# Editing a nanobody against a TACK group nucleotidyltransferase domain protein

The target is a nucleotidyltransferase domain-containing protein from the TACK group.

Target sequence: MSLEKIKEPYRSLIEKLLDLLLSKLGDKLVSVIVYGSVARGSARKDSDIDLLIIAESLPKSRMMRQKLFLSIEGNLEPLMNDLWDKGFYLDFSPIMLSPEEASKIRPIYLDMVEDSIILYDKNGFFKSRLNGVT

Starting nanobody, numbered sequentially rather than by an antibody scheme: QVQLQESGGGLVQPGGSLRLSCAASGSISNFYRMGWYRQDPGKGRELVALIRGTYTINYAGSVKGRFTISRDNAKNTVYLEMSSLKPEDTAVYYCNAKPGFHYEPPDNFWGQGTQVTVSS

Predicted starting complex, target first:
């Protein structure tokens, strides 16, 4: 896993999120990618953690995807509150896609070609799509 | 597609209160995150408060206990209730909405800002 490329306090927080995603989604989890300033190593104390999460059997409704992510993230609330108290105003900025939605070439993938960090990728699903962009 | 418009700013004495509103031109129920930022002249934009979903809320330490963010999806409006205002709260306040989940690119939507001035 490429977690070592990510600086603290983001690394420990993202590691715990990845563990929760694997625990909650199991075989439905397909890919987890960090991109943006955290992946580039240029994040500030108030930077978002930009995530792409690909999973099978996602609800079609955006509101239900929100509820799903919040239920997974909820175990991180004490850690998130502690970081905010220390002046790290961090938050996750998730995109959740089904494998079918993720199979289409998407503008956001251009932002990820050079600077993303793939944390989890079942059978190389996302890496294959990223190679198709290049 | 969503346009955000702040209102409710103004001049208030120290210790006073204001309520900021952020009206959206489209439905906000589908946005993962909404929030308030503020900016002093010549400084960067500073996070004040975030609300995710309906009730997952964080505040910057400098406003915790004095400010309250809330969200009314039926009115497509986000609020910031500000109390015990201090001169250092003087800033332009901006509403922000960040989609997520399956928007791309995950751009922020910003309002145009409303001035809050705390001065005797």
């Amino acid at each position: 896993m490429s977690l070592e490329k990510i600086k603290e306090p983001y690394r420990s927080l993202i590691e715990k999120l990845l563990d929760l995603l694997l625990s909650k989604l199991g075989d439905k989890l397909v890919s987890v990618i960090v991109y943006g300033s955290v992946a580039r190593g240029s994040a500030r104390k108030d930077s978002d953690i930009d995530l792409l999460i690909i999973a099978e059997s996602l609800p079609k409704s955006r509101m239900m995807r929100q509820k799903l992510f919040l239920s997974i993230e909820g175990n991180l609330e004490p850690l998130m509150n502690d970081l905010w108290d220390k002046g790290f105003y961090l938050d996750f900025s998730p995109i959740m896609l089904s494998p079918e939605e993720a199979s289409k070439i998407r503008p956001i993938y251009l932002d990820m070609v050079e600077d993303s960090i793939i944390l989890y990728d079942k059978n190389g699903f996302f890496k294959s799509r990223l190679n198709g962009v290049t | 597609q969503v346009q955000l418009q702040e209102s409710g700013g103004g001049l208030v004495q120290p210790g006073g209160s204001l309520r900021l509103s952020c009206a959206a031109s489209g439905s906000i129920s589908n946005f993962y995150r909404m929030g308030w930022y503020r900016q002093d002249p010549g400084k960067g934009r500073e996070l004040v408060a975030l609300i995710r979903g309906t009730y997952t809320i964080n505040y910057a330490g400098s406003v915790k206990g004095r400010f309250t963010i809330s969200r009314d999806n039926a009115k497509n409006t986000v609020y910031l209730e500000m109390s015990s205002l201090k001169p250092e709260d003087t800033a332009v306040y901006y509403c922000n909405a960040k989609p997520g989940f399956h928007y791309e690119p995950p751009d922020n939507f910003w309002g145009q800002g409303t001035q809050v001035t705390v001065s005797s």

Every structure and outcome here is a computed prediction, not an experimental measurement.

## Trial 1: Y59->D

The binder's Y59, in CDR2, only grazes target W84. With aspartate there, the prediction is essentially unchanged, and the starting design remains the baseline. D59 finds no lasting partner. The pose shifts, trading some contacts for others with no net benefit.

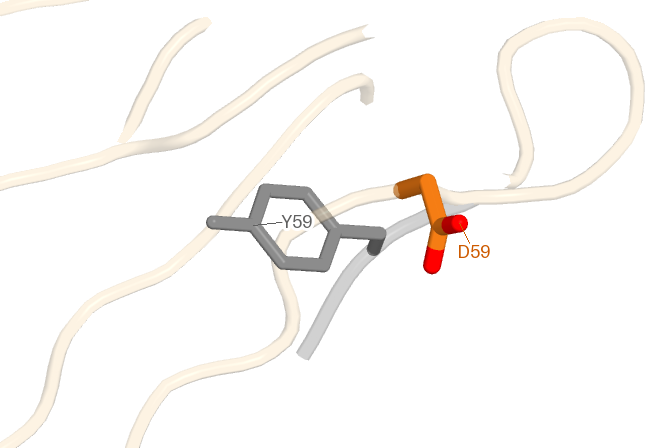
Y59->D, with the old binder laid onto the new pose, the old side chain gray and the new one orange; target residues, blue in these close-ups, are too distant to draw. Here and below, any dashes link polar atoms that lie close in one sampled model; the text follows the consensus of the predictions, so the two can differ.

## Trial 2: Y59->M

Methionine now replaces the same tyrosine at the edge of target W84. The modelled interaction holds level, so the baseline stays. M59 brushes W84 just as lightly, and with two such different substitutes tolerated, the position probably contributes little.

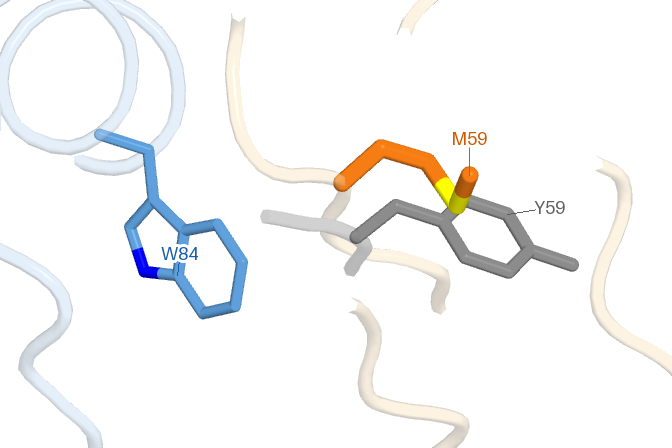
Y59->M beside target W84.

## Trial 3: H102->G

In CDR3, H102 hydrogen-bonds to target R62 and rests against both R62 and R65. Removing its side chain is computed to be neutral, and the histidine is kept. G102 only skims target R62, I95 and L97, suggesting that the histidine's contacts are dispensable here.

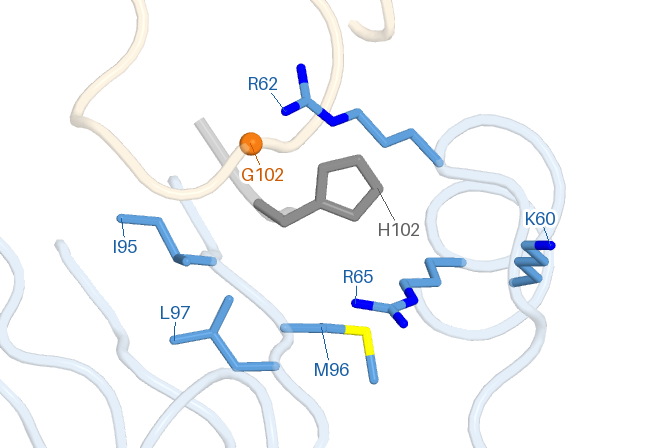
H102->G near target R62, R65, I95 and L97.

## Trial 4: N58->R + Y103->E

N58, in CDR2, hydrogen-bonds to target N81 and lies against W84, while Y103, in CDR3, makes slight contact with target R62 and I95. The pair comes out ahead in the prediction and becomes the baseline.

R58 keeps both of the asparagine's partners, adds packing on target M80 and forms a salt bridge with E77. Arginine plausibly suits this helix because its long stem can cover nonpolar side chains while its tip reaches an acid. E103 has no stable contact yet, but neither edit is tested alone, so the credit cannot be divided.

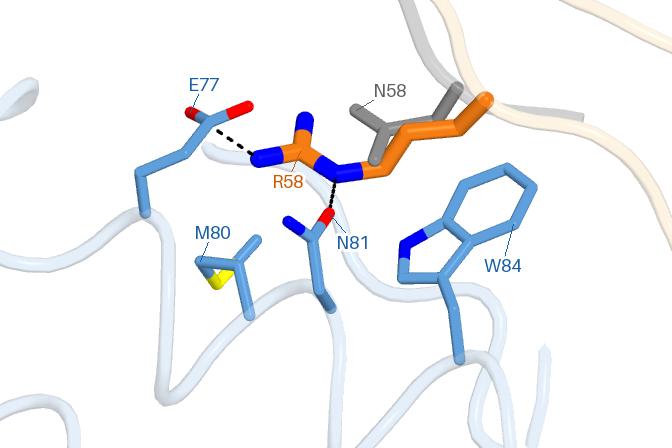
N58->R with target E77, M80, N81 and W84.

## Trial 5: R52->K

The binder's R52, in CDR2, forms salt bridges with target E73 and D91 and also packs against D91. With lysine, the modelled interaction gets stronger, and the edit is carried forward. K52 makes the same contacts, so they do not explain the gain. Its smaller charged tip may simply fit better between the two acids.

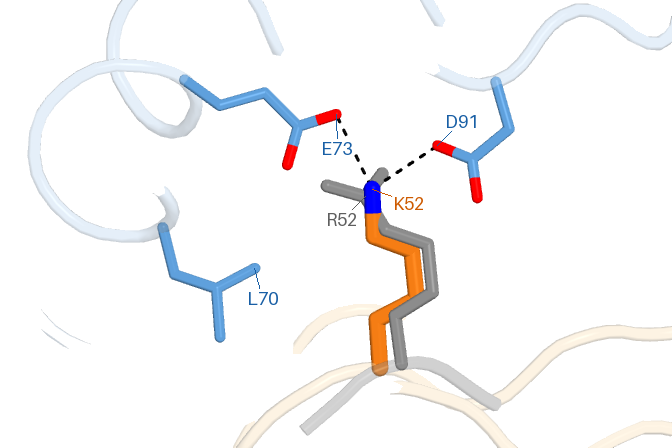
R52->K with target L70, E73 and D91.

## Trial 6: Y32->T

Y32, in CDR1, lies against target Q66 and L70 and hydrogen-bonds to the backbone of F92. Threonine leaves the prediction about where it was, and the baseline keeps its tyrosine. T32 hardly reaches Q66, but the loop's contacts rearrange. Binder S29 and F31 engage target Q66, and F31 takes over from N30 on target M63, which may compensate.

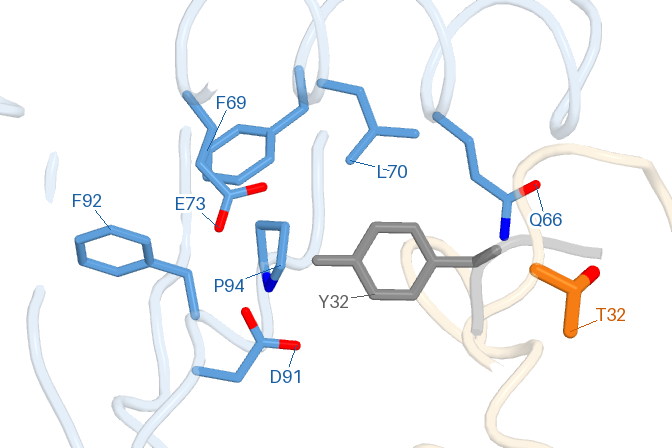
Y32->T among target Q66, F69, L70, F92 and P94.

## Trial 7: N30->Y + R58->L + P99->R + F101->A

N30, in CDR1, touches target M63 and Q66, and R58 pairs with target E77 while covering M80 and W84. In CDR3, P99 grazes target Q66, and F101 sits against Q66, F69, P94 and M96. Together the edits are computed to be unfavorable and are dropped.

Y30 preserves the old contacts, and L58 still packs but cannot form the salt bridge. R99 puts a positive charge beside target R62, and A101 gives up most of the ring's packing. Charge repulsion and the lost bridge are plausible costs, though no edit is isolated.

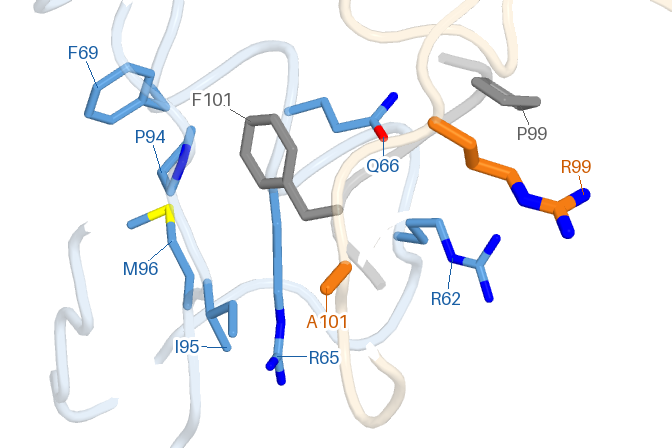
F101->A and P99->R near target R62, Q66, F69, P94 and M96.

## Trial 8: P105->L

P105, in CDR3, has no consistent contact with the target. Leucine comes out ahead in the prediction and joins the baseline.

L105 has no steady partner either. Elsewhere, the backbones of binder N30 and P99 gain hydrogen bonds to target R62, and binder R58 gains a salt bridge with target E73. Proline restricts the backbone, so replacing it may let the loop settle differently, an indirect benefit.

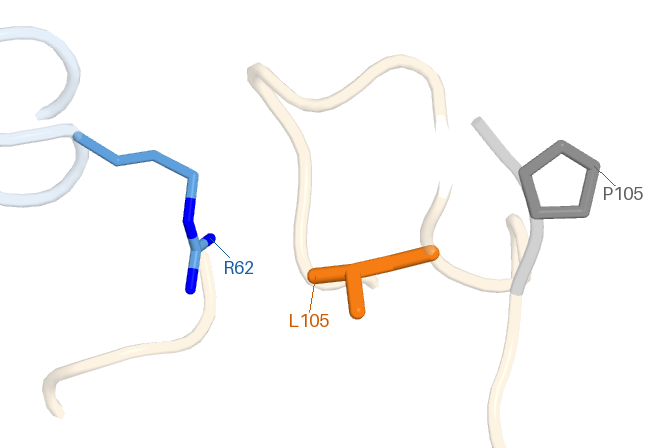
P105->L with target R62.

## Trial 9: G53->L + T54->N + P99->L + F101->G

In CDR2, G53 just reaches target L70 and T54 has no regular partner. P99 hydrogen-bonds through its backbone to target R62 and Q66. F101 packs against target R62, R65, Q66, F69, P94 and M96, with a backbone hydrogen bond to P94. The modelled interaction gets stronger, and all four edits enter the baseline.

L53 now lies across target M63, K67 and L70, and N54 also meets L70. L99 rests on target R62 without adding a like charge and keeps the bond to Q66. G101 retains only faint contacts. New packing along the helix and a more flexible CDR3 may outweigh the lost ring, although the individual contributions are unknown.

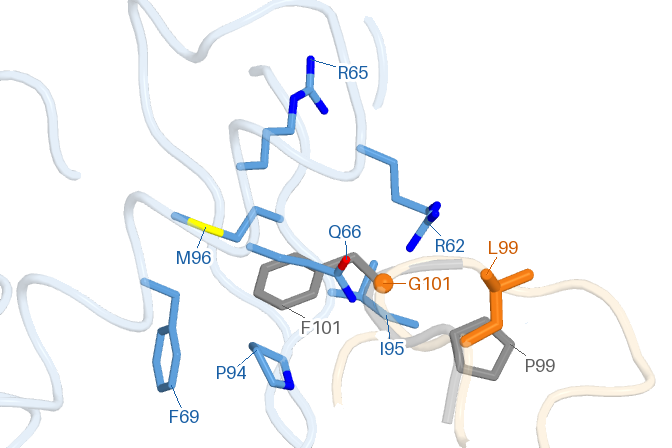
F101->G and P99->L near target R62, Q66, F69, P94 and M96.

## Trial 10: L50->G + K52->T + L53->Y + R58->Y

All four edits fall in CDR2. L50 rests on target W84, K52 bridges E73 and D91, and L53 covers M63, K67 and L70. R58 engages target E77, M80, N81 and W84. This combination comes out far behind in the prediction and is discarded.

G50 and T52 lose steady contact altogether. Y53 keeps target K67 and L70, and Y58 packs on N81 and W84 without a salt bridge. Removing two positive charges from an acidic surface, along with some of the cover on W84, probably accounts for much of the drop.

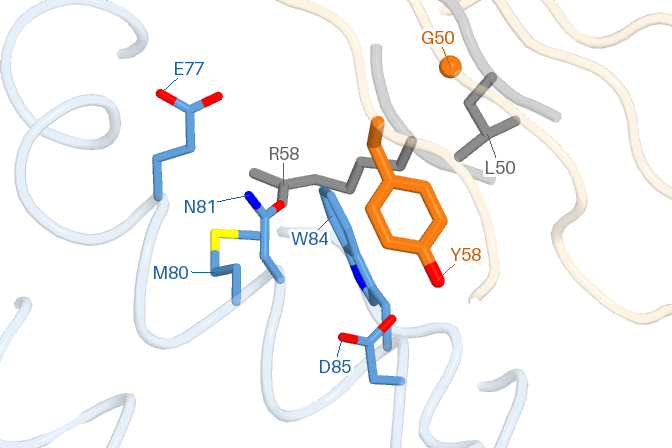
R58->Y and L50->G with target E77, M80, N81, W84 and D85.

## Trial 11: E103->M

In the current baseline, E103 forms a salt bridge with target R106, hydrogen-bonds to the backbone of I108 and packs against both. Methionine makes no appreciable computed difference, so glutamate stays. M103 lies against target I95, R106 and I108, and this nonpolar contact seems to make up for the lost polar bonds.

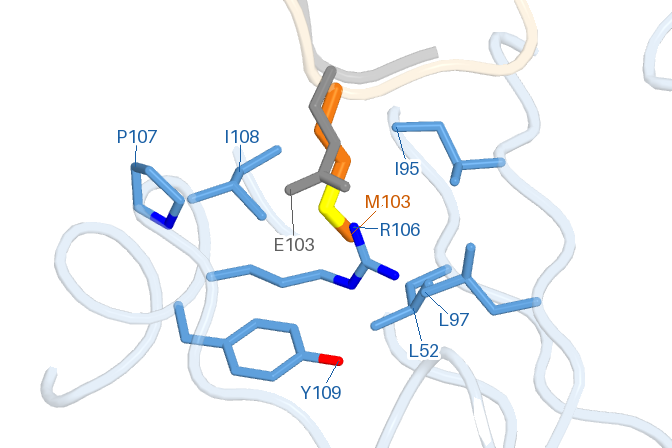
E103->M with target I95, R106 and I108.

## Trial 12: N30->L + R33->Y + G100->L + G101->S

In CDR1, N30 touches target M63, and R33 forms salt bridges with D48 and D91. In CDR3, the backbone of G100 hydrogen-bonds to target Q66, while G101 lightly brushes R62, Q66, P94 and I95. The modelled interaction gets much weaker, and the baseline stands.

L30 still meets M63, but Y33 loses both salt bridges. L100 adds packing on target R65, Q66, P94 and M96, and S101 hydrogen-bonds to S93 and P94. Meanwhile, binder Y32 loses its hold on target F92 and P94. The added contacts apparently cannot offset the missing charge, or the loop suffers without its glycines.

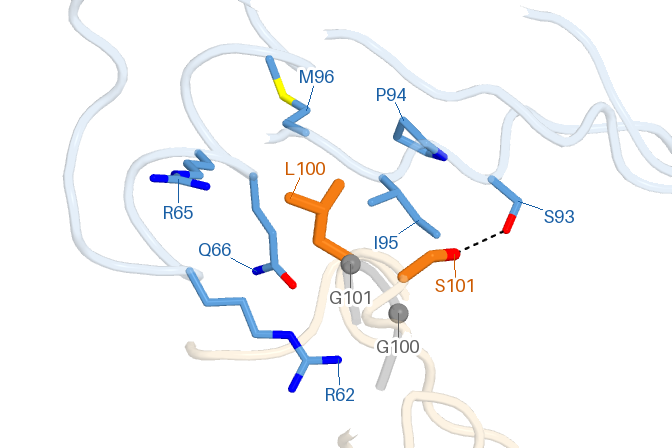
G100->L and G101->S near target R65, Q66, S93, P94 and M96.

## Trial 13: N54->F + G100->H

The binder's N54 rests on target L70, and G100 has its backbone bond to target Q66. Placing rings at both positions is computed to be strongly unfavorable, and neither is kept.

F54 spreads over target M63, K67 and L70, and H100 keeps the Q66 bond while reaching S93. However, binder Y32 loses its bond to target F92, and binder K52 and L53 lose packing on target D91 and K67, respectively. Either ring may be crowding its neighbors.

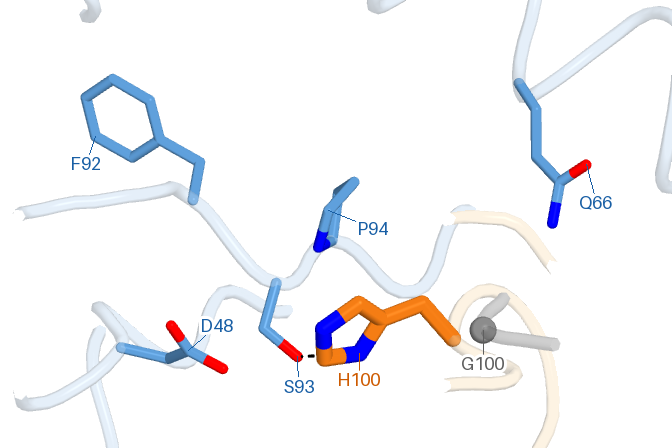
G100->H near target Q66, F92, S93 and P94.

## Trial 14: N30->D

This edit puts a negative charge on N30, which packs against target M63. The prediction hardly moves, and the baseline is unchanged. D30 keeps that packing and gains a backbone hydrogen bond to target R62, while binder Y32 loses its bond to target F92. The new charge forms no salt bridge, which may be why it adds little.

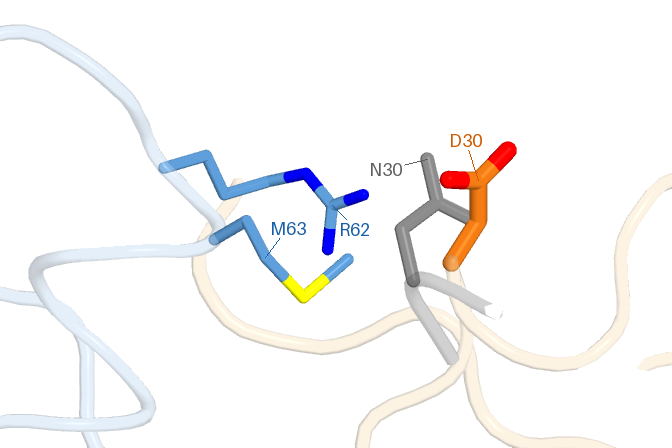
N30->D beside target R62 and M63.

## Trial 15: N30->D + T56->V + G100->A + E103->P

N30 touches target M63, and T56, in CDR2, grazes E77. G100 bonds to target Q66, and E103 holds R106 and I108. The set comes out behind in the prediction and is not adopted.

D30 and V56 keep much the same contacts, and A100 adds packing on Q66. P103 rests on target I95, L97 and R106 but loses the glutamate's polar bonds. Since N30->D is neutral alone and methionine manages without those bonds, a more constrained CDR3 backbone is a reasonable, unproven explanation.

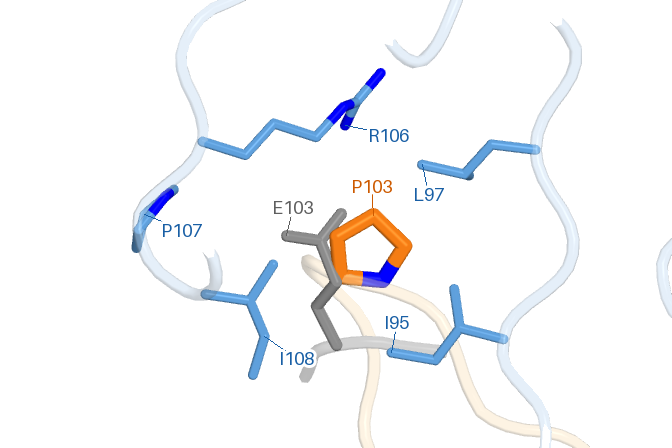
E103->P near target I95, L97, R106 and I108.

## Trial 16: E103->F

Phenylalanine replaces the binder glutamate that engages target R106 and I108. The computed result is a tie, so the baseline keeps E103. F103 nestles against target Y35, L52, I95, I108 and M112. As with methionine, hydrophobic packing appears to be an even trade for the polar bonds.

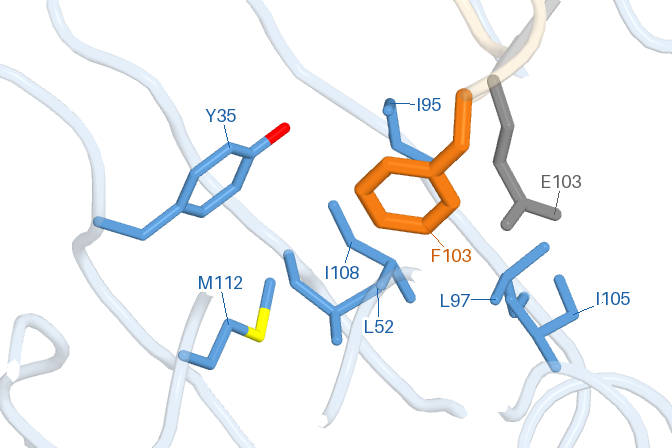
E103->F among target Y35, L52, I95, I108 and M112.

## Trial 17: L53->T + L99->V

L53 covers target M63, K67 and L70, while L99 packs on R62 and bonds through its backbone to Q66. With both shortened, the modelled interaction stays about the same, and the leucines are retained. T53 reaches only M63, and V99 makes backbone hydrogen bonds to R62 and Q66. The full reach of the leucines therefore seems optional.

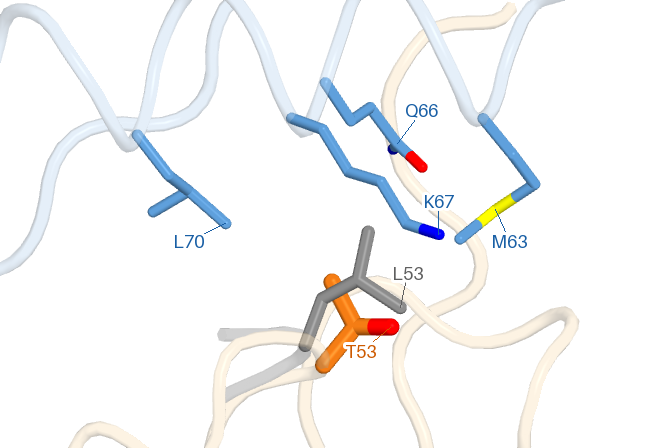
L53->T with target M63, Q66, K67 and L70.

## The best design

The design from trial 9 is the overall best, far ahead of the start in the prediction and with a confidently modelled interface. It carries R52->K + G53->L + T54->N + N58->R + P99->L + F101->G + Y103->E + P105->L.

Final sequence: QVQLQESGGGLVQPGGSLRLSCAASGSISNFYRMGWYRQDPGKGRELVALIKLNYTIRYAGSVKGRFTISRDNAKNTVYLEMSSLKPEDTAVYYCNAKLGGHEELPDNFWGQGTQVTVSS

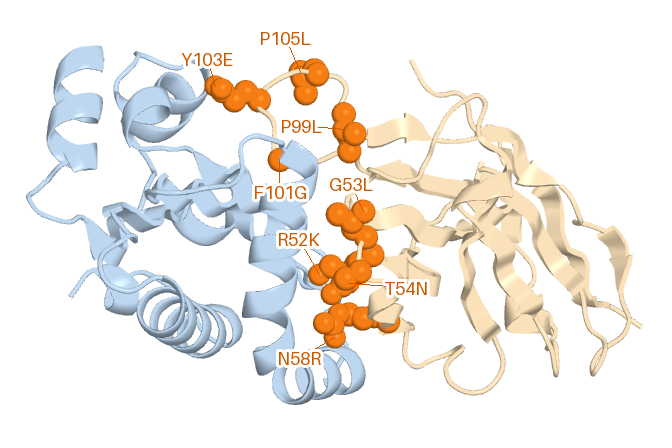
The final complex, with the target pale blue, the binder pale orange and the side chains that differ from the start as orange spheres.

## What this target wants

The predictions favor positive charges facing the target's acids: binder R33 at D48 and D91, K52 at E73 and D91, and R58 at E77. Lysine is preferred to arginine at 52. Every design that removes one of these charges falls behind, though always with other edits present. Framework K64 adds a bridge to target D85.

The favored design also supplies nonpolar packing. Binder L47, L50 and the stem of R58 cover target W84, while L47 and A60 meet Y89. Binder Y32, L53 and N54 gather around target L70, although threonine is tolerated at 32 and 53.

In CDR3, the predictions favor glycine at 100, an uncharged residue at 99 and leucine over proline at 105. Position 103 accepts glutamate for target R106, or methionine or phenylalanine for the hydrophobic patch beside it. Binder positions 30, 59 and 102 look permissive.

The changes to avoid, all inferred from combined edits, are stripping the charges and packing from CDR2, losing R33, placing a positive charge beside target R62, putting proline at 103, and adding bulk at 54 or 100.